# Shaping a minibinder against Helicobacter pylori LptA

The target is the lipopolysaccharide transport periplasmic protein LptA of Helicobacter pylori.

Target sequence: KKKTKTAVIQGNVQIKKGKDRLFADKVSVFLNDKRKPERYEATGNTHFNIFTEDNREISGSADKLIYNALNGEYKLLQNAVVREVGKSNVITGDEIILNKAKGYADVLGSAKRPAKFVFDMEDINEENRKAKLKKKGAKEKP

Starting binder: MSKISIKLFDGGDVIKEIELNPSEVESIILKKKHLIIRFKSGRKDEEYEMKDSVEIEVSNSRVRSPLNFLIYPIIR

Co-folded model of the target and the binder:
């Protein structure tokens, strides 16, 4: 039987990785055989702020959060909410899995808490205009 | 039972409601003021103009969305 090594941190926990922040009342850190963290499990007032490669701030919360260091996935369990800070865009569900390096969110919906996506057309239109201007600008710069 | 419900809003008013079977839907795409529904069966795309906002709910299913707000549901 393989023994796992776990470190537990309690009391207004804040974990920093670059600009990213994770907040919780309790975080369990699961270490591999080389004493390197491979998984973080956070509970109690769990929320986070992370930044995409294009510097868009994403915030989220859930009853429990699991970060898997091996695949870069943030798993938000129970009452999951993810939003872009400063925008109206919101994703909610029973479970949300985020991978910011690969740029996706997987949202699990149940009957009680369906996967819900809310998008504001002003935000969508602005993103389309920005992408169009970048393409035009790059094309016109010799 | 899995279900997709889409509501299109103009201001605070629901101006369109769409109900879909996830087993028939390949993807839902938000592009250039339009919501586009692509179907697995080769059925013609359905396209709806979006006014102010859109709300999409998917029950009893898992949906993949890009973080850049393009929606590409994965229906199983």
């Amino acid at each position: 039987k393989k023994k796992t090594k776990t470190a537990v941190i309690q009391g207004n926990v804040q974990i920093k990785k670059g600009k990213d922040r994770l907040f919780a009342d309790k975080v369990s850190v699961f270490l591999n055989d080389k004493r390197k963290p491979e998984r973080y499990e956070a509970t109690g007032n769990t929320h986070f702020n992370i930044f995409t490669e294009d510097n868009r701030e994403i915030s989220g919360s859930a009853d429990k959060l699991i970060y898997n260091a091996l695949n870069g996935e943030y798993k938000l369990l129970q009452n999951a909410v993810v939003r872009e800070v400063g925008k109206s865009n919101v994703i909610t569900g029973d479970e949300i899995i985020l991978n910011k390096a690969k740029g996706y969110a997987d949202v699990l919906g149940s009957a009680k808490r369906p996967a819900k996506f809310v998008f504001d057309m002003e935000d969508i239109n602005e993103e389309n205009r920005k992408a169009k201007l970048k393409k035009k600008g790059a094309k016109e710069k010799p | 039972m899995s279900k997709i419900s889409i509501k299109l809003f103009d201001g605070g008013d629901v101006i369109k409601e769409i109900e879909l079977n996830p087993s028939e839907v390949e993807s839902i795409i938000l592009k250039k003021k339009h919501l586009i529904i692509r179907f697995k069966s080769g059925r013609k795309d359905e396209e709806y103009e979006m006014k102010d906002s859109v709300e999409i709910e998917v029950s009893n299913s898992r949906v993949r969305s890009p973080l850049n707000f393009l929606i590409y549901p994965i229906i199983r």

Every structure and outcome here is a computational prediction, and none comes from an experiment.

## The binder's strands and neighboring loops

Binder Ser53, on a strand, grazes target residues 119–121, while loop residue Leu67 lies against target Lys100, Gly103 and Tyr104. Is predicted binding diminished in the Ser53Trp+Leu67Tyr variant?

Yes, diminished. Tryptophan reaches target Val118, but tyrosine only brushes Gly103, without leucine's backbone hydrogen bond. Loosening that loop may outweigh the new contact.

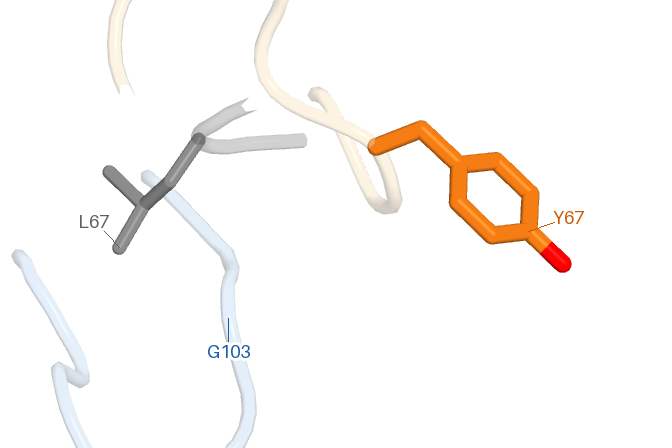
Leu67Tyr near target Gly103, with the old binder overlaid on the new pose; the old side chain is gray, the new orange and target residues blue. Throughout, dashed lines are the polar contacts of just the one model drawn; only those that persist from model to model count as bonds in the text.

Binder Asp52 and Ile56 form backbone hydrogen bonds with target Met121 and Phe117, respectively, and Ile56 also rests against Phe117. Is Asp52Asn+Ile56Val predicted to improve on the best design so far, still the starting one?

No, it is roughly equal. Valine loses the packing, but both hydrogen bonds survive, and these may matter more.

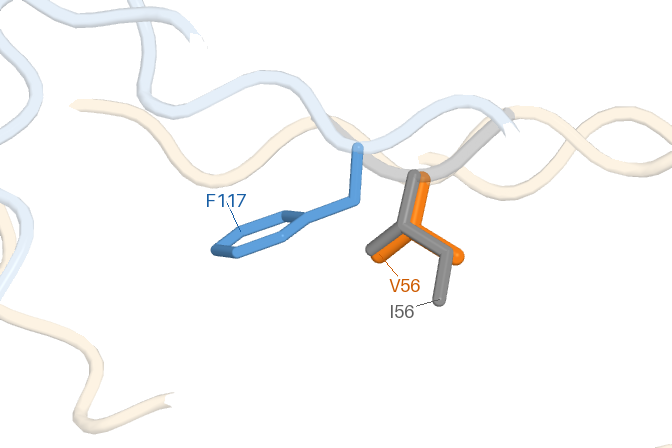
Ile56Val beside target Phe117.

Binder Lys32, in a loop, skims target Asn128, and strand residue Glu57 contacts target Pro114 and Lys116. Say we introduce Lys32Gln+Glu57Trp: gain, loss or no real change in predicted binding?

No real change. Both replacements keep their neighbors, although binder Glu55 loses its salt bridge to target Lys116. Position 57 apparently does not require a charge.

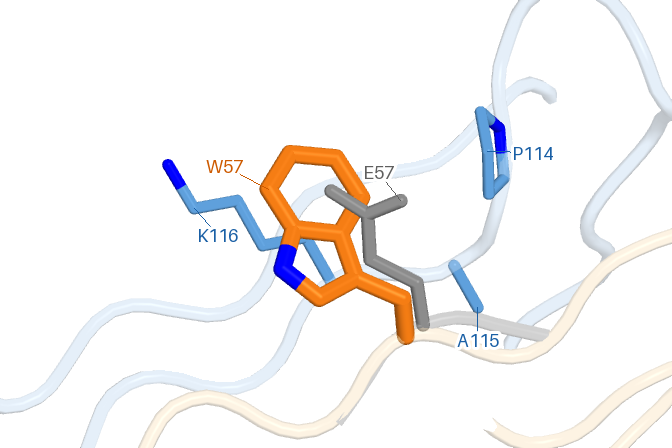
Glu57Trp with target Pro114, Ala115 and Lys116.

Binder Leu30 nestles against target Phe119 and Ile124. Binder Arg64 lies along target Tyr104 and forms a salt bridge with Asp106. Up, down or flat: where does Leu30Phe+Arg64Asn send predicted binding?

Down. Phenylalanine keeps only Phe119, and the short, neutral asparagine hardly reaches the target. The lost salt bridge is a plausible cause, though either substitution could contribute.

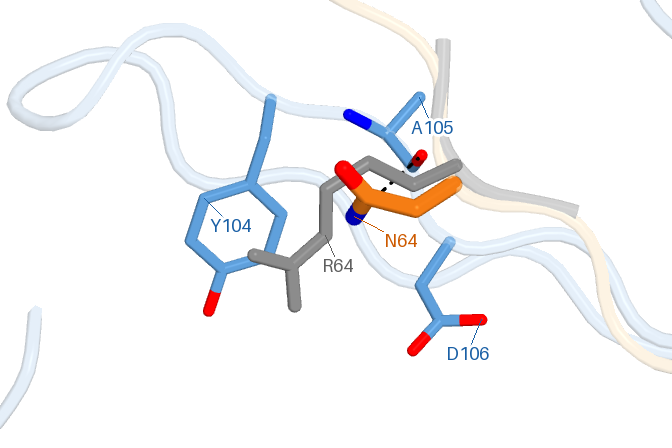
Arg64Asn opposite target Tyr104, Ala105 and Asp106.

Binder Asp52 holds target Met121 through its backbone, while loop residue Arg62 pairs with target Glu95 and touches Asp106 and Leu108. Does Asp52Tyr+Arg62Trp diminish modelled binding?

No, it is undiminished, about level with the start. The backbone bond persists, and tryptophan spreads over target Glu95, Ile97 and residues 106–108, perhaps repaying the lost salt bridge with packing.

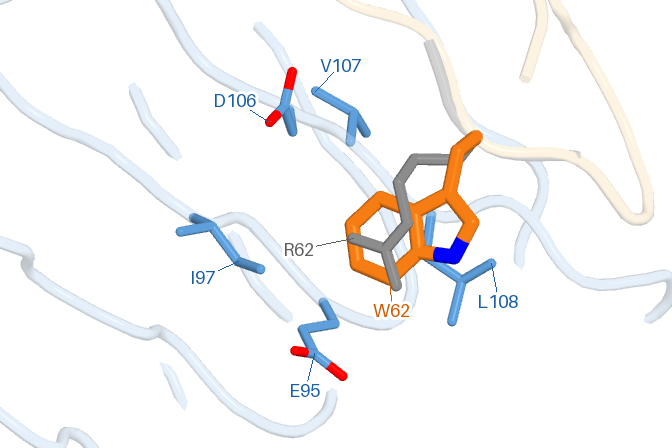
Arg62Trp among target Glu95, Ile97, Asp106, Val107 and Leu108.

Like Asp52 with target Met121, binder loop residue Ser61 makes a backbone hydrogen bond, in its case with target Gly109. Should we expect Asp52Ser+Ser61Pro to be an improvement?

No, a large step backward. Ser52 keeps its bond, but Pro61 does not, and neighboring Asn60 loses its hold on target Gly109, Ser110 and Ala111. Proline restricts the backbone and lacks an amide hydrogen, so it probably disrupts the whole loop.

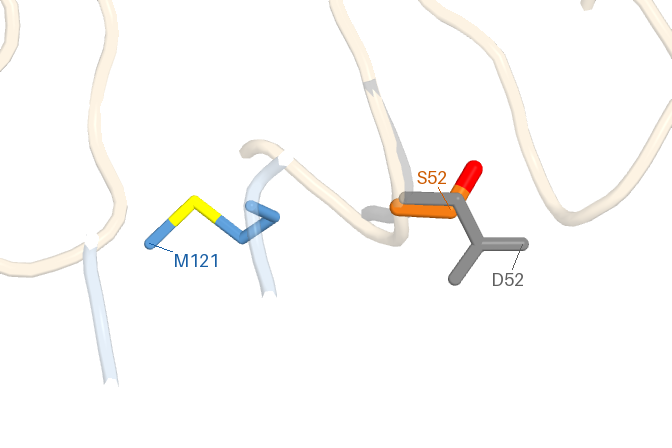
Asp52Ser beside target Met121.

Binder Ser53 makes only glancing contact, whereas Leu67 sits against target Lys100, Gly103 and Tyr104. Suppose we build Ser53Asp+Leu67Asp: is the prediction a gain, a loss or no real change?

A loss. Asp53 finds hydrogen bonds to target Ser88 and Met121 but approaches the like-charged Asp120, and binder Asp52 loses its backbone bond. Asp67 gives up leucine's packing and Gly103 bond. Repulsion and a loosened loop may both count.

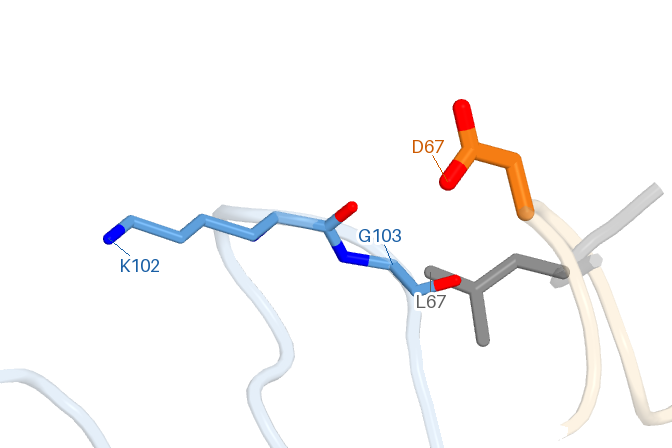
Leu67Asp near target Lys102 and Gly103, with the old binder overlaid on the new pose.

Binder Asp52 bonds to the backbone of target Met121, with Ser53 loosely alongside. Does Asp52Asn+Ser53Leu move computed binding up, down or nowhere?

It stays flat. The backbone bond remains, and leucine settles against target Asp120 without adding a charge. Every residue tried at 52 can make that bond, which suggests its side chain matters little.

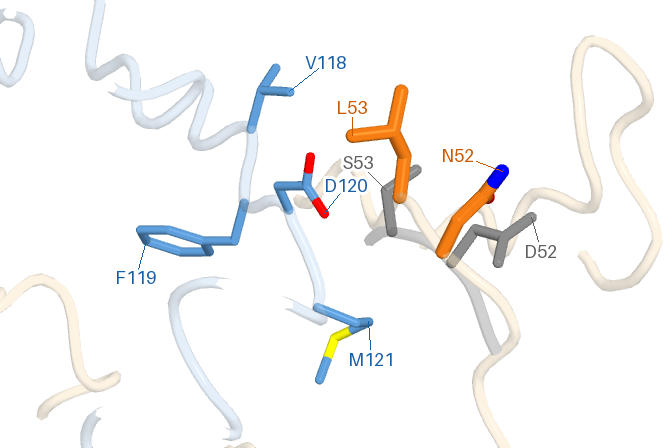
Asp52Asn and Ser53Leu along target Val118, Phe119, Asp120 and Met121.

Binder Glu57 touches target Pro114 and Lys116. On the adjacent strand, Val63 bonds to the backbone of target Val107 and leans on Phe117. Is binding predicted to diminish with Glu57Ala+Val63Gly?

Yes. Alanine retains only Pro114, and glycine keeps the hydrogen bond but leaves Phe117. Binder Glu55 also loses its salt bridge. The smaller residues probably leave packing gaps, and glycine tends to destabilize strands.

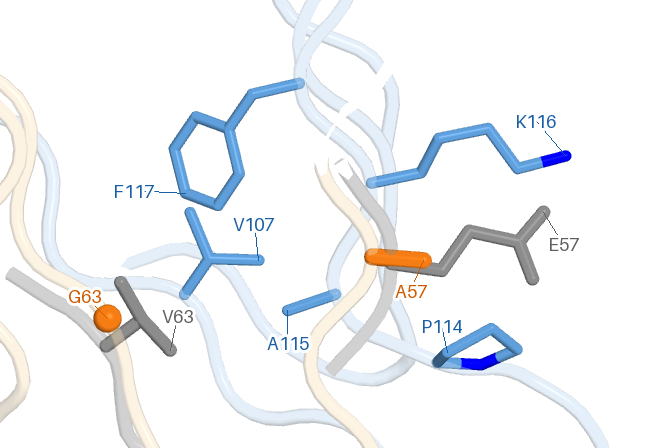
Val63Gly and Glu57Ala with target Val107, Pro114, Ala115, Lys116 and Phe117.

## The region around target Phe117 and Phe119

Binder Ile71, in a loop, contacts target Phe117, while Pro73, in the following strand, has no lasting target contact. Is Ile71Leu+Pro73Leu predicted to beat the starting design?

Yes, an improvement, and both substitutions carry forward. Leu71 moves to target Phe119, Leu73 takes over Phe117, and binder Arg76 gains a salt bridge with target Asp106. Covering both aromatic rings with hydrophobic side chains likely helps, as may removing proline from a strand.

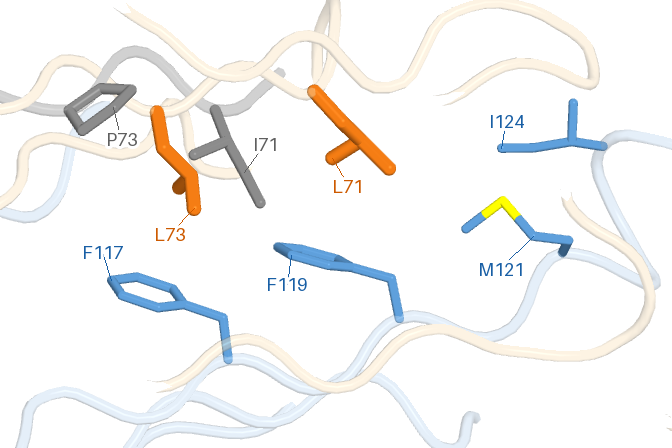
Ile71Leu and Pro73Leu with target Phe117, Phe119, Met121 and Ile124, the old binder overlaid on the new pose.

## The loops and strands around the aromatic patch

Binder Lys32 now brushes Ile124 and Asn128 in the target's helical region, and Lys33 makes no steady contact. Say we add Lys32Ser+Lys33Asn: gain, loss or no real change in the prediction?

No real change. Both replacements merely graze the target, so removing these positive charges seems insufficient to matter.

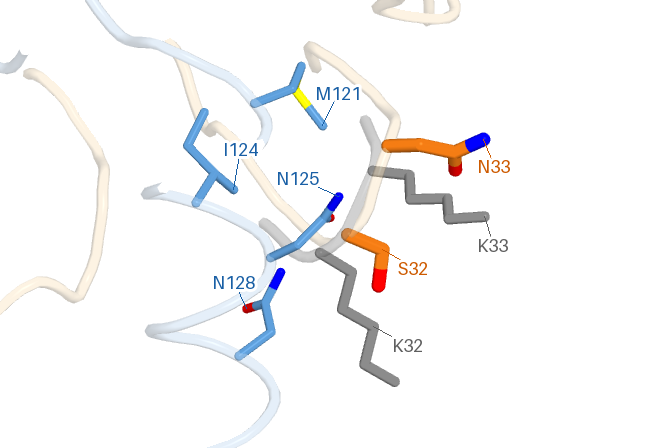
Lys32Ser and Lys33Asn near target Met121, Ile124, Asn125 and Asn128.

Binder Glu57 still meets target Pro114 and Lys116, and Leu67 now touches target Leu98, Gly103 and Tyr104. Is predicted binding up, down or flat with Glu57Gln+Leu67Tyr?

Flat. Glutamine keeps the same partners. This time tyrosine preserves the Gly103 backbone bond and also hydrogen-bonds to target Asp54. Its effect may depend on the surrounding design, so the first variant's decline cannot simply be blamed on it.

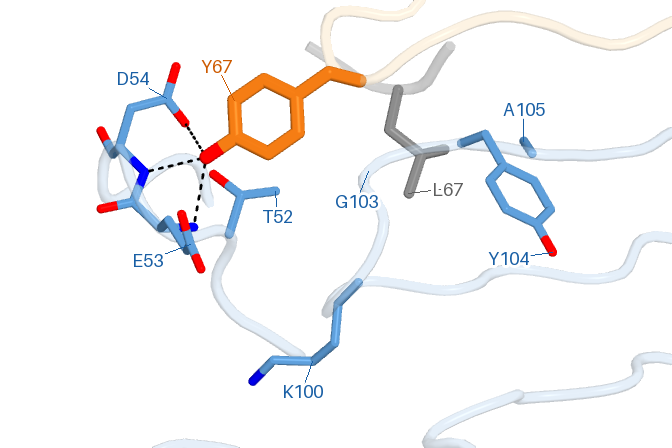
Leu67Tyr among target Thr52, Glu53, Asp54, Lys100, Gly103, Tyr104 and Ala105.

Binder Lys32 skims target Ile124 and Asn128, and Ser61 bonds to the backbone of target Gly109. Does Lys32Asp+Ser61Val diminish predicted binding?

No, it enhances it, and this becomes the best design so far. Asp32 forms a salt bridge with target Lys132, a likely benefit that glutamine and serine could not offer. Val61 loses its Gly109 bond, but binder Asn60 keeps its own, unlike in the proline variant.

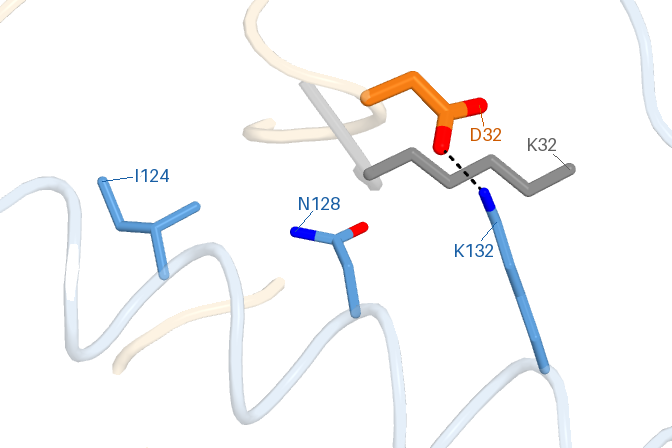
Lys32Asp with target Ile124, Asn128 and Lys132.

Binder strand residues Val58 and Val63 bond to the backbones of target Ala115 and Val107, respectively, with Val63 also against Phe117. Is Val58Ile+Val63Ile a predicted improvement?

No, a long step backward. Both positions keep their contacts, and only the contact between binder Glu57 and target Pro114 disappears, which hardly explains the drop. The extra methyl groups may crowd a tight space.

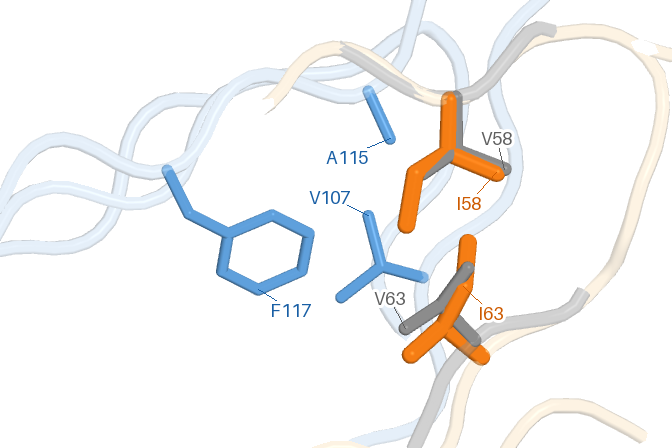
Val63Ile and Val58Ile with target Val107, Ala115 and Phe117.

Binder Ser65 bonds to the backbone of target Ala105, while Tyr72, on another strand, has no steady target contact. With Ser65Ile+Tyr72Glu, do we expect a gain, a loss or no real change?

A gain, and both substitutions are kept. Isoleucine retains the bond and packs against target Ile91 and Phe117, plausibly extending the hydrophobic cluster. Binder Phe69 also gains contacts with target Glu127 and Ala131. Glu72 stays off the target, though an indirect contribution is possible.

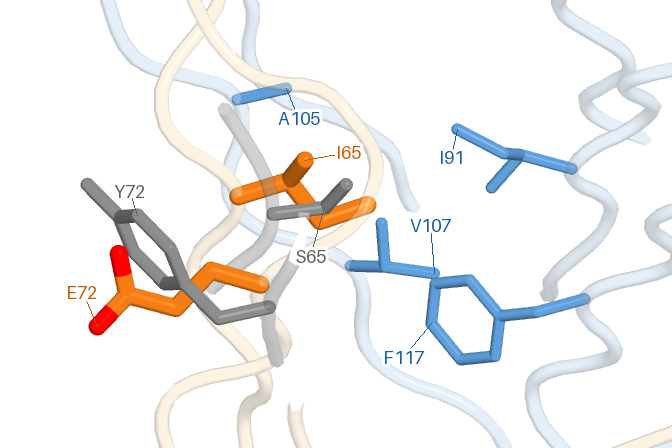
Ser65Ile and Tyr72Glu with target Ile91, Ala105, Val107 and Phe117.

Binder Glu55 forms a salt bridge with target Lys116, and Phe69 rests on target Glu127 and Ala131. Up, down or flat for predicted binding with Glu55His+Phe69Met?

Flat, so neither is kept. Histidine trades Lys116 for target Val118, methionine retains only Ala131, and binder Ile65 shifts from target Phe117 to Ala105 and Phe119. The new packing may offset the losses.

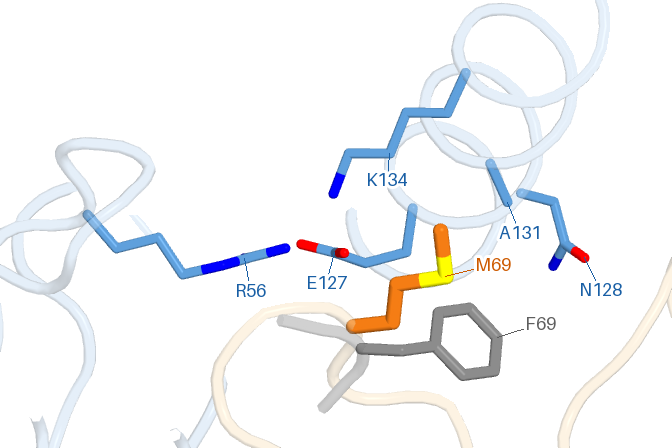
Phe69Met near target Arg56, Glu127, Asn128, Ala131 and Lys134.

## The whole interface

The best design overall carries Lys32Asp+Ser61Val+Ser65Ile+Ile71Leu+Tyr72Glu+Pro73Leu. It is predicted to bind far better than the start, with a confidently modelled interface.

Final binder: MSKISIKLFDGGDVIKEIELNPSEVESIILKDKHLIIRFKSGRKDEEYEMKDSVEIEVSNVRVRIPLNFLLELIIR

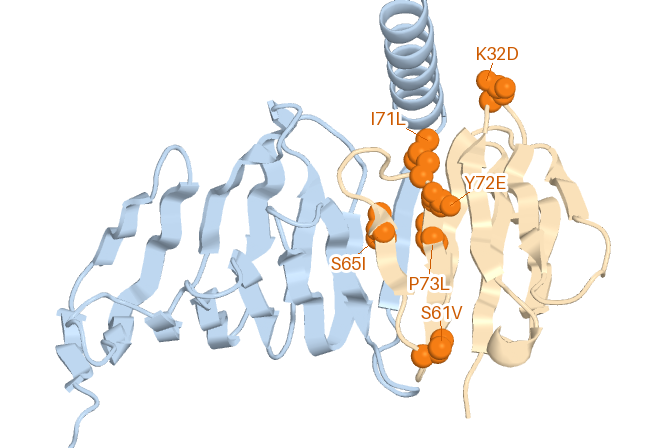
The final complex, with the target pale blue, the binder pale orange and side chains that differ from the start as orange spheres.

What, then, does this target want? The predictions favor backbone pairing along two stretches: binder 52, 54, 56 and 58 with target 121, 119, 117 and 115, and binder 60, 63, 65 and 67 with target 109, 107, 105 and 103. Over target Phe117 and Phe119 they favor aliphatic side chains, namely binder Leu30, Ile56, Val63, Ile65, Leu71 and Leu73. Around that patch they favor complementary charges, with binder Asp32 facing target Lys132 and binder Arg64 facing target Asp106. Binder positions 52, 55 and 62 appear more forgiving.

Because the substitutions came in pairs, individual blame is uncertain. Still, the predictions argue against proline at binder position 61, aspartate at 53 and 67, shrinking 57 and 63 together, and enlarging both valines at 58 and 63.